The target is thioredoxin: MSSDKIVHLTDSSFDTDVLNAERPTLVDFWAEWCGPCKMIAPILDEIAEEYQDKLIITKLNIDENPGTAPKYGIRGIPTLLLFKNGEVAATKVGALSKGQLKEFLDANLS

The starting binder is a nanobody (VHH): QVQLAESGGGLVQPGGSLRLSCSASGGTSRIYDQGWYRQAPGKQRELVASIDVKNGSKTNYADSVKGRFTISRDNVEKRVYLEMNNLKPEDTAVYYCNADIELAFYWGQGTQVTVSS

Co-folded model of the target and the binder:
């Protein structure tokens, strides 16, 4: 089950919720059939709680919302895009541990 | 960088055949699974066929294509093929080659298959 802190995006809400967000925003591109995506889902729930003052965690289901991933050249999932001030600041492809995710975030949020 | 490229799509009449091909390059030394998905306009993508590269190249097929489609793989070139026979209008879709490489799932740009009179 996902945390109440996670914003579930659509193609139409992406500009408002990500590009116009006032805080750094992490976007998880995922799909129901993607085993590695499911591996990181609970980790994202934990991070959303722990980083709620530093970061907005969002998820975009690429099957339900097929229009956004191509714009960012996404051809692999899970892919995490970190947005700052409407621009992609960092990218990570593939499932990772909670420690690896924290390391990635801390390196790119300071 | 993993790169997948599909080819072999086209327009065919019902009952016709096509052979799709997919090349894989870049960081492909740890491929676990390769296969084909398809997505028709307004529908979610669905698995068509896969080869479990790690476990004896076992194949899996969607029920809708069993007996009509055959997946195969050239293990040296890491190239997969989809032989499609007795094509039906409902097979019309963009077909994506895919690969499960360690902790991520990748796909190519897709190739259009259209089955129409």
């Amino acid at each position: 089950m996902s945390s109440d802190k996670i914003v579930h995006l659509t193609d139409s809400s992406f500009d408002t919720d990500v590009l116009n967000a006032e805080r750094p925003t992490l976007v998880d591109f995922w799909a129901e059939w993607c085993g590695p995506c499911k591996m990181i889902a609970p980790i994202l729930d934990e991070i959303a709680e722990e980083y709620q003052d530093k970061l907005i965690i969002t998820k975009l289901n690429i099957d339900e919302n097929p229009g956004t991933a191509p714009k960012y050249g996404i051809r692999g999932i899970p892919t995490l895009l970190l947005f700052k001030n409407g621009e992609v600041a960092a990218t990570k492809v593939g499932a990772l541990s909670k420690g690896q995710l924290k390391e990635f975030l801390d390196a790119n949020l300071s | 960088q993993v790169q997948l490229a599909e080819s072999g799509g086209g327009l065919v009449q019902p009952g016709g055949s096509l052979r799709l091909s997919c090349s894989a390059s870049g960081g492909t030394s740890r491929i676990y699974d390769q296969g084909w998905y398809r997505q028709a306009p307004g529908k979610q993508r669905e698995l068509v066929a896969s080869i479990d590269v790690k476990n004896g190249s076992k194949t899996n097929y969607a029920d809708s294509v069993k007996g009509r489609f055959t997946i195969s793989r050239d293990n040296v070139e890491k190239r997969v093929y989809l032989e499609m026979n007795n094509l039906k209008p409902e097979d019309t879709a963009v077909y994506y080659c895919n690969a499960d490489i360690e902790l991520a799932f990748y796909w190519g740009q897709g190739t259009q298959v259209t089955v129409s009179s």

The site surrounds thioredoxin's redox-active motif, taking in Trp33, Cys34 and Pro36. Nearby run the target's loops at Ile62 to Glu64 and Ile74 to Pro78, and a strand that leads from Val93 into a loop at Gly94 and Ala95.

The nanobody starts out using its CDR3 loop and parts of its framework, with Leu103, Phe105 and Trp107 making backbone-to-backbone hydrogen bonds to target Ala95, Ile77 and Arg75, respectively. Numbering is sequential along each chain and follows no antibody scheme. All structures here are predicted, and every change in binding is a computer model's judgment of them, not a measurement.

## Candidate 1: S29D

S29D puts an acid into CDR1, and the candidate ties in silico with the starting design, our first incumbent. Neither serine nor aspartate keeps up a contact with thioredoxin, so the new charge has no evident partner. The mutation is dropped.

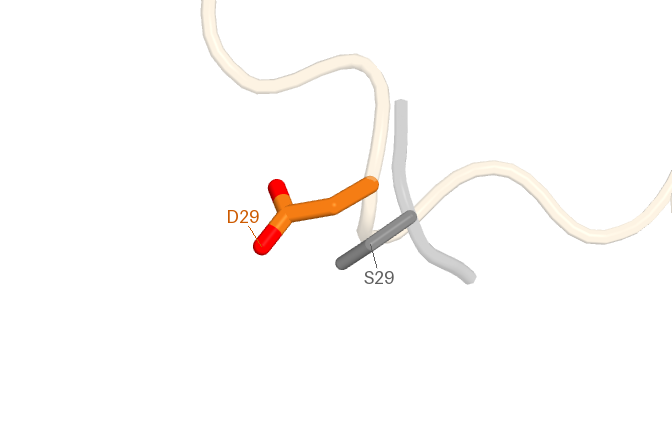
S29D, with the old side chain in gray and the new in orange; target residues, blue in these close-ups, are too distant to appear here. Throughout, dashed lines are the polar contacts of just the one model drawn; a bond that most other predictions lack is treated as absent in the text.

## Candidate 2: V53I and F105H

Pairing V53I in CDR2 with F105H in CDR3 also makes little computed difference, and neither is kept. Binder position 53 stays off the target. His105, like the phenylalanine it replaces, rests against target Trp33 and keeps the backbone bond to Ile77, suggesting that a smaller, more polar ring can do the same job.

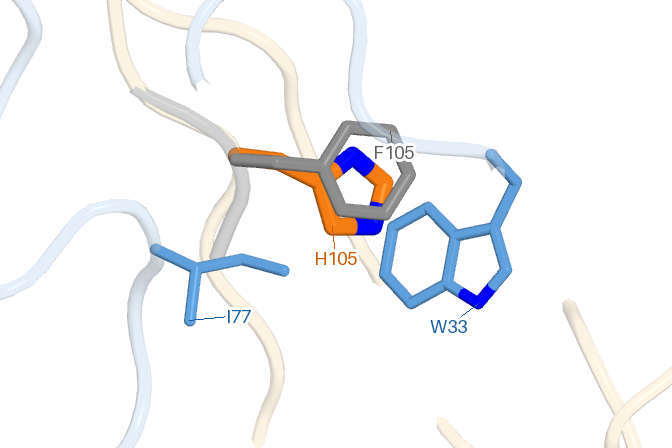
F105H beside target Trp33 and Ile77.

## Candidate 3: Q34M and F105H

With Q34M in CDR1 accompanying F105H, the candidate matches the incumbent in silico without replacing it. The binder's residue 34 has no lasting target contact as either polar glutamine or hydrophobic methionine. His105 again preserves the contacts with target Trp33 and Ile77.

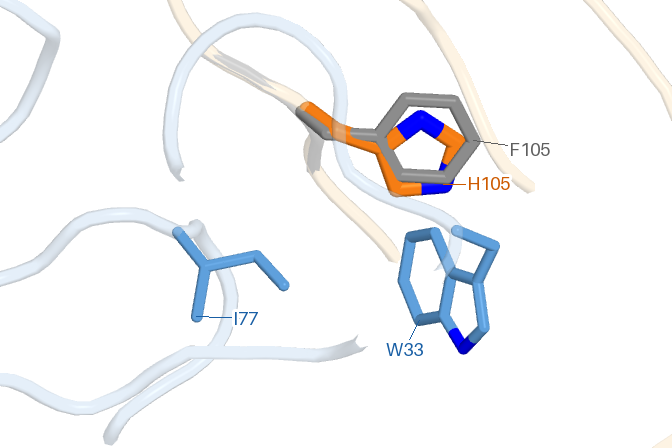
The F105H mutation of candidate 3, with target Trp33 and Ile77.

## Candidate 4: A104Y and F105M

The CDR3 neighbors A104Y and F105M together come out level with the incumbent. Where Ala104 only grazes the target, Tyr104 lies against Gly76, Ile77, Pro78, Val93 and Gly94, and hydrogen-bonds to Thr79 and the Gly76 backbone. Flexible Met105 adds target Cys34 and Pro36 to its position's contacts.

Elsewhere, binder Arg45 gains a salt bridge to target Asp63, and binder Leu103 reaches target Met39. However, the binder's Tyr106 loses its packing against Gly76 and Val93. The two tyrosines may compete for one surface, offsetting the gains. The starting design stays.

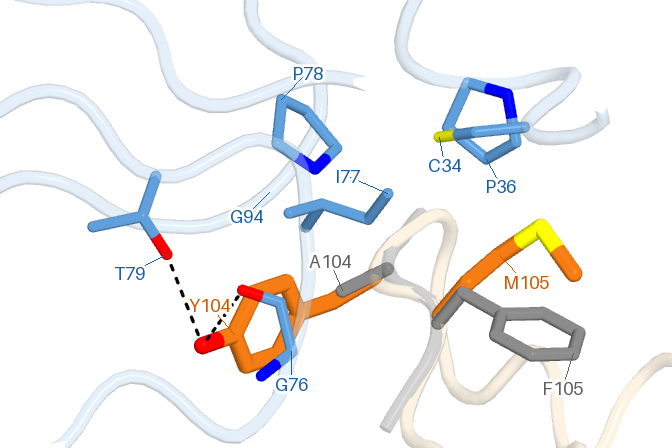
A104Y and F105M among target Cys34, Pro36, Gly76 to Thr79, and Gly94.

## Candidate 5: S57G and F105H

S57G in CDR2, combined with F105H, neither outperforms nor underperforms in silico. Binder Ser57 has no stable target contact to lose, and His105 holds target Trp33 and Ile77 as phenylalanine does. Both mutations are set aside.

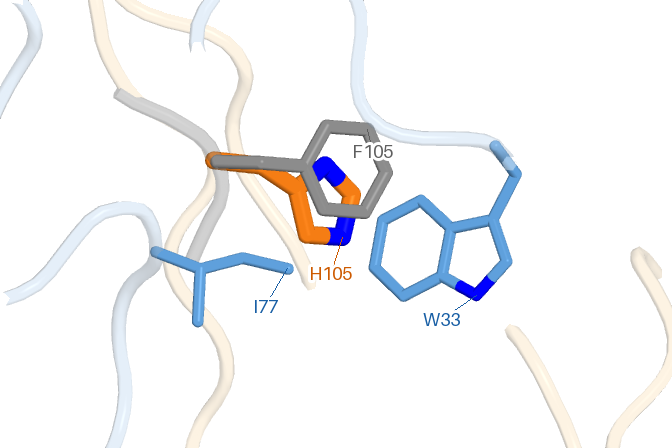
F105H in candidate 5, shown with target Trp33 and Ile77.

## Candidate 6: L103G and F105I

L103G and F105I yield another computed draw, leaving the incumbent in place. Gly103 gives up leucine's packing against target Ala95 but keeps the backbone hydrogen bond, which needs no side chain. Ile105 retains target Trp33 and Ile77 and adds Pro36, so an aromatic ring appears optional at 105.

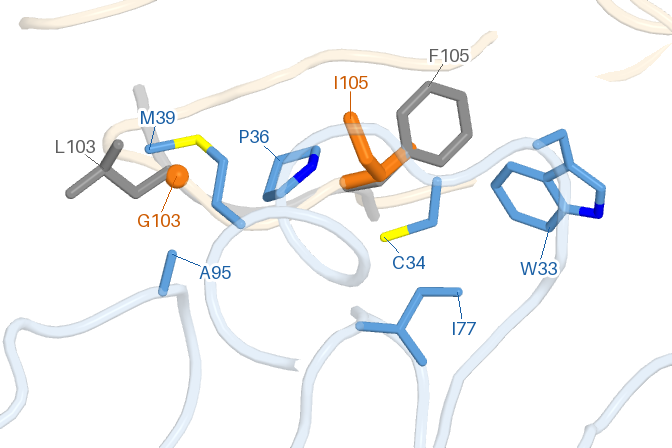
L103G and F105I with target Trp33, Cys34, Pro36, Met39, Ile77 and Ala95.

## Candidate 7: L103W and A104Q

L103W and A104Q enlarge adjacent CDR3 residues, and the candidate underperforms badly in silico. In the incumbent, which stays, Leu103 sits against target Ala95 while Ala104 skims the surface around Pro78 and Gly94. The mutant cannot be placed reliably, so its contacts are unknown. Crowding near the backbone bond to Ala95 is one possible cause.

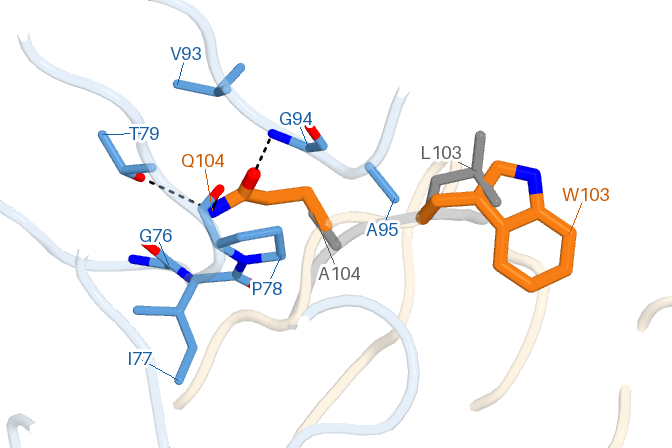
L103W and A104Q with target Gly76 to Thr79 and Val93 to Ala95.

## Candidate 8: L103Y and A104L

L103Y with A104L likewise underperforms by a wide margin in silico and is discarded. No trustworthy binding arrangement emerges to compare with Leu103's hold on target Ala95. Since candidate 4 accommodates tyrosine at binder position 104, suspicion falls more on the aromatic bulk at 103, though neither position is tested alone.

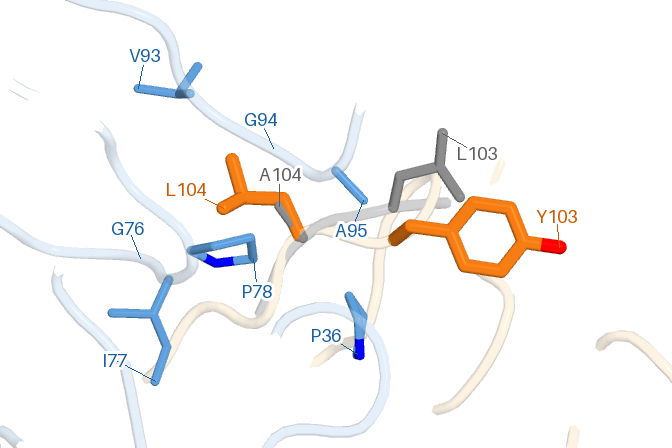
L103Y and A104L with target Pro36, Gly76 to Pro78, and Val93 to Ala95.

## Candidate 9: D33K and Y106F

Carrying D33K in CDR1 and Y106F in CDR3, this candidate outperforms the starting design in silico and becomes the incumbent. Phe106 covers target Gly76 and Val93 just as tyrosine does, and shedding the hydroxyl may suit that nonpolar patch. The binder's residue 33 reverses its charge but has no persistent target contact in either form. The contacts do not reveal which mutation helps, and both go forward.

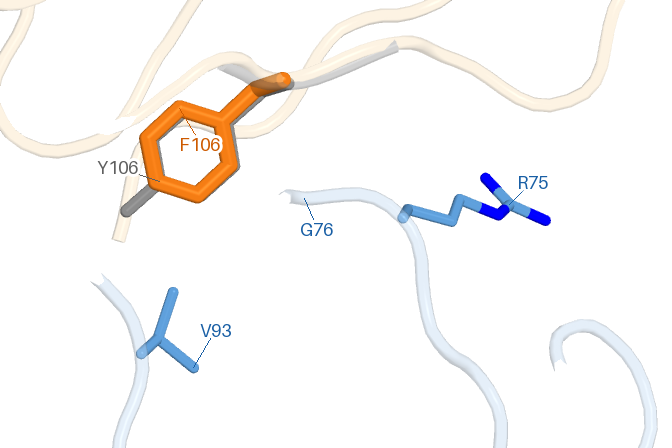
Y106F next to target Arg75, Gly76 and Val93.

## Candidate 10: F106E

On its own, F106E severely underperforms the new incumbent in silico. The ring that lay over target Gly76 and Val93 is gone, and the complex is no longer predicted with confidence. Glutamate is costly to strip of water and probably a poor match for this nonpolar surface, even with target Arg75 nearby. Phe106 stays.

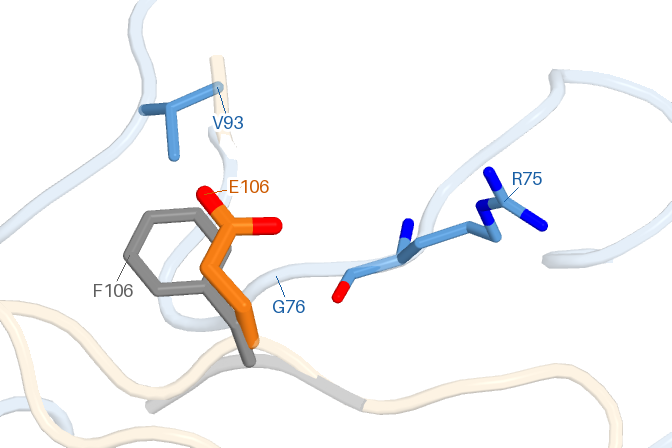
F106E next to target Arg75, Gly76 and Val93.

## Candidate 11: D100E and F105H

D100E and F105H, both in CDR3, together outperform the incumbent in silico and are carried forward. Glu100, like the shorter aspartate, makes no regular target contact. His105 keeps target Trp33 and Ile77 and now also meets Cys34 and Pro36. The binder's framework joins in: Tyr37 and Trp107 gain packing against target Trp33, and Arg45 gains a backbone hydrogen bond to target Asp63.

Enclosing Trp33 more fully is a plausible source of the gain. Yet earlier candidates containing F105H only tie, so histidine cannot take the credit alone. Glu100, or the mutations inherited from candidate 9, may change how the loop sits.

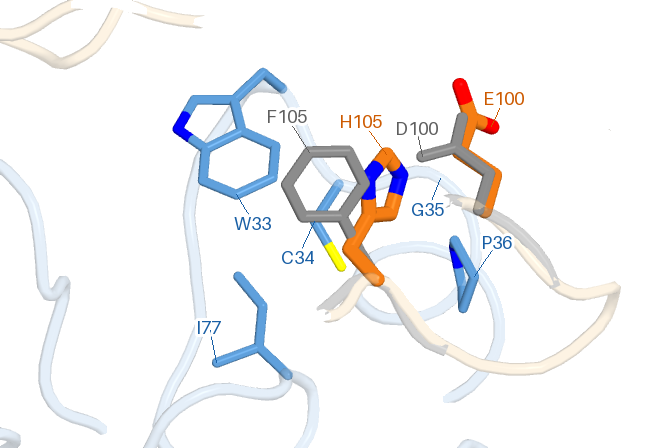
D100E and F105H with target Trp33 to Pro36 and Ile77.

## Candidate 12: I101W and H105Y

Introducing I101W and H105Y into CDR3 gives a candidate that underperforms in silico and is not kept. Ile101 has no settled target contact, and the much larger Trp101 merely brushes target Pro36. Tyr105 holds on to target Trp33 and Ile77 but loses Cys34 and Pro36. The framework contacts gained in candidate 11 vanish too, as though the added bulk disturbs the fit around Trp33.

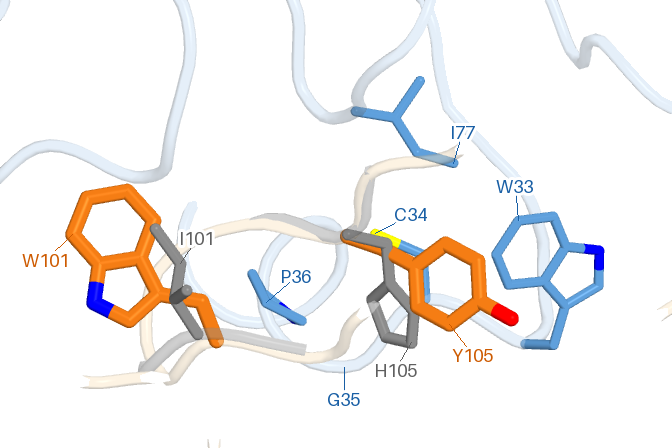
I101W and H105Y with target Trp33 to Pro36 and Ile77.

## Candidate 13: N98G and E102D

N98G and E102D shorten two CDR3 side chains, and the pair underperforms in silico. Gly98 loses asparagine's faint contact with target Trp33, while residue 102 trades a glancing touch on target Pro36 for one on Gly94. The clearer losses are indirect: binder Tyr37 leaves target Trp33, and binder His105 leaves Cys34 and Pro36. Either original residue may help shape the loop, and both are retained.

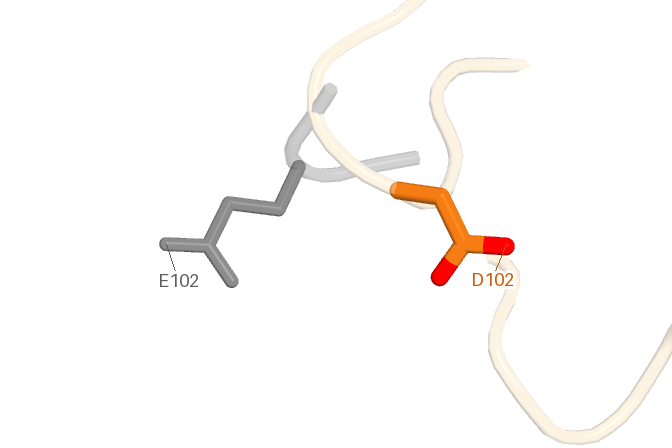
E102D, with the old binder laid onto the new pose and no target residue near enough to draw.

## Candidate 14: N98E

The single mutation N98E also underperforms in silico, so the incumbent stands. Glu98 grazes target Trp33 much as asparagine does, but binder Tyr37 loses its packing there and binder Arg45 loses its bond to target Asp63. Position 98 seems to matter through its effect on other residues, which a longer, charged side chain may displace.

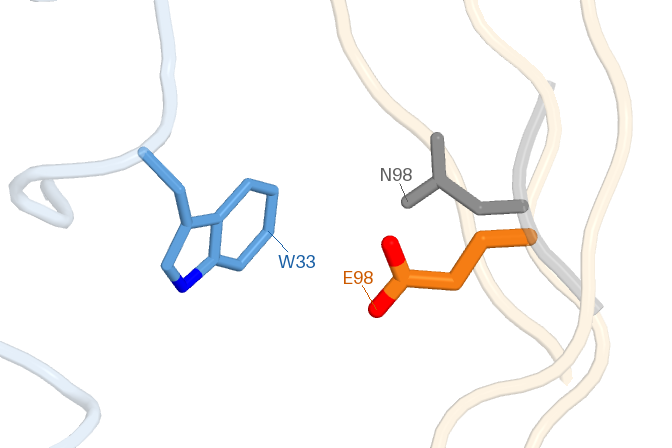
N98E beside target Trp33.

## Candidate 15: N98S and F106G

Combining N98S with F106G, this candidate underperforms heavily in silico and is dropped. Ser98 no longer reaches target Trp33, and Gly106 replaces the ring's packing against Gly76 and Val93 with marginal contact at Arg75 and Gly76. Binder Tyr37, Arg45 and His105 lose their respective contacts with target Trp33, Asp63 and Cys34. Removing the ring is probably costly, as candidate 10 suggests, but Ser98 may share the blame.

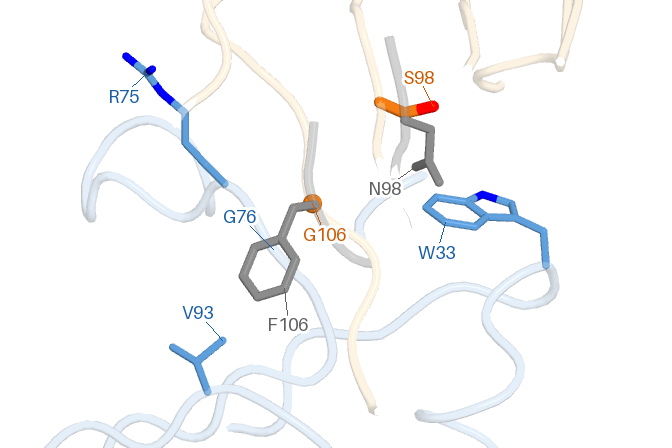
N98S and F106G with target Trp33, Arg75, Gly76 and Val93.

## Candidate 16: Y32D

Y32D exchanges an aromatic CDR1 residue for a small acid. It outperforms the incumbent in silico and is kept. Neither Tyr32 nor Asp32 of the binder makes sustained contact with thioredoxin, so the contacts leave this gain unexplained. An effect on loop shape or overall charge is possible.

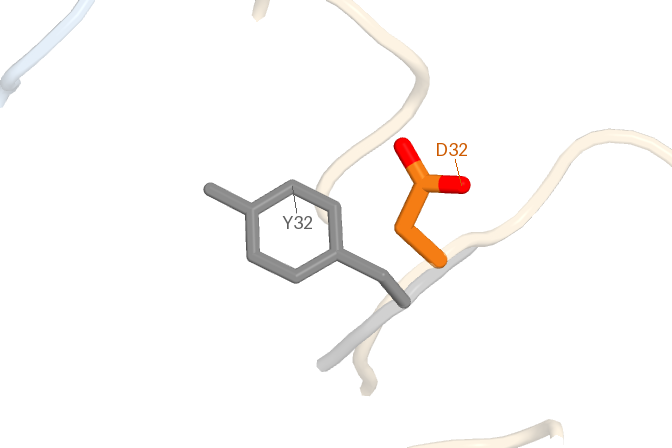
Y32D, with no target residue close enough to show.

## The resulting design

The best design is candidate 16: QVQLAESGGGLVQPGGSLRLSCSASGGTSRIDKQGWYRQAPGKQRELVASIDVKNGSKTNYADSVKGRFTISRDNVEKRVYLEMNNLKPEDTAVYYCNAEIELAHFWGQGTQVTVSS

It carries Y32D, D33K, D100E, F105H and Y106F, and it far outperforms the starting nanobody in silico, with a confidently predicted interface.

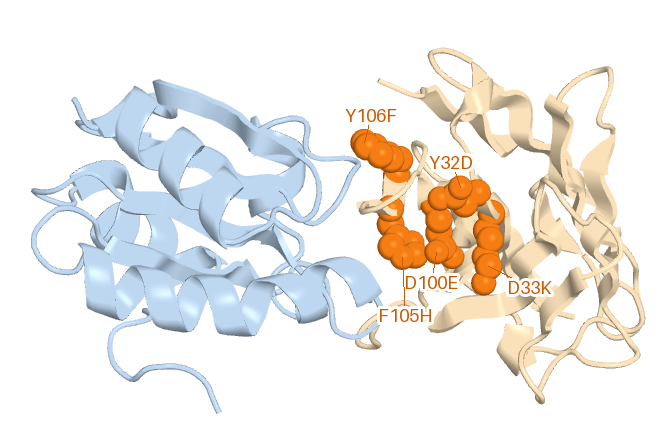
The final complex, with thioredoxin in pale blue, the nanobody in pale orange and the side chains that differ from the start as orange spheres.

## What thioredoxin wants from a binder

The predictions favor a binder whose backbone pairs with the target's, through hydrogen bonds from positions 103, 105 and 107 to Ala95, Ile77 and Arg75. They also favor surrounding target Trp33, here with binder Tyr37, Arg45, His105 and Trp107. The framework carries much of this interface: Trp107 also covers target Ile62 and Arg75 to Ile77, Gln44 and Arg45 meet target Asp63, and Gln109 lies against target Arg75.

At binder position 106, the preference is for an aromatic ring over target Gly76 and Val93, with phenylalanine in the best design. Position 105 is more permissive, accepting phenylalanine, methionine and isoleucine as well as the final histidine. Leucine at 103, alanine at 104 and asparagine at 98 are worth preserving. The binder's Asp32, Lys33 and Glu100 accompany better predicted binding without steady target contacts, though only Asp32 is tested alone.

The predictions argue against an acid or glycine at 106, against an aromatic at 103 combined with a larger 104, and against replacing Asn98. Extra contacts do not guarantee better predicted binding, while every candidate that pulls binder Tyr37 off target Trp33 underperforms in silico.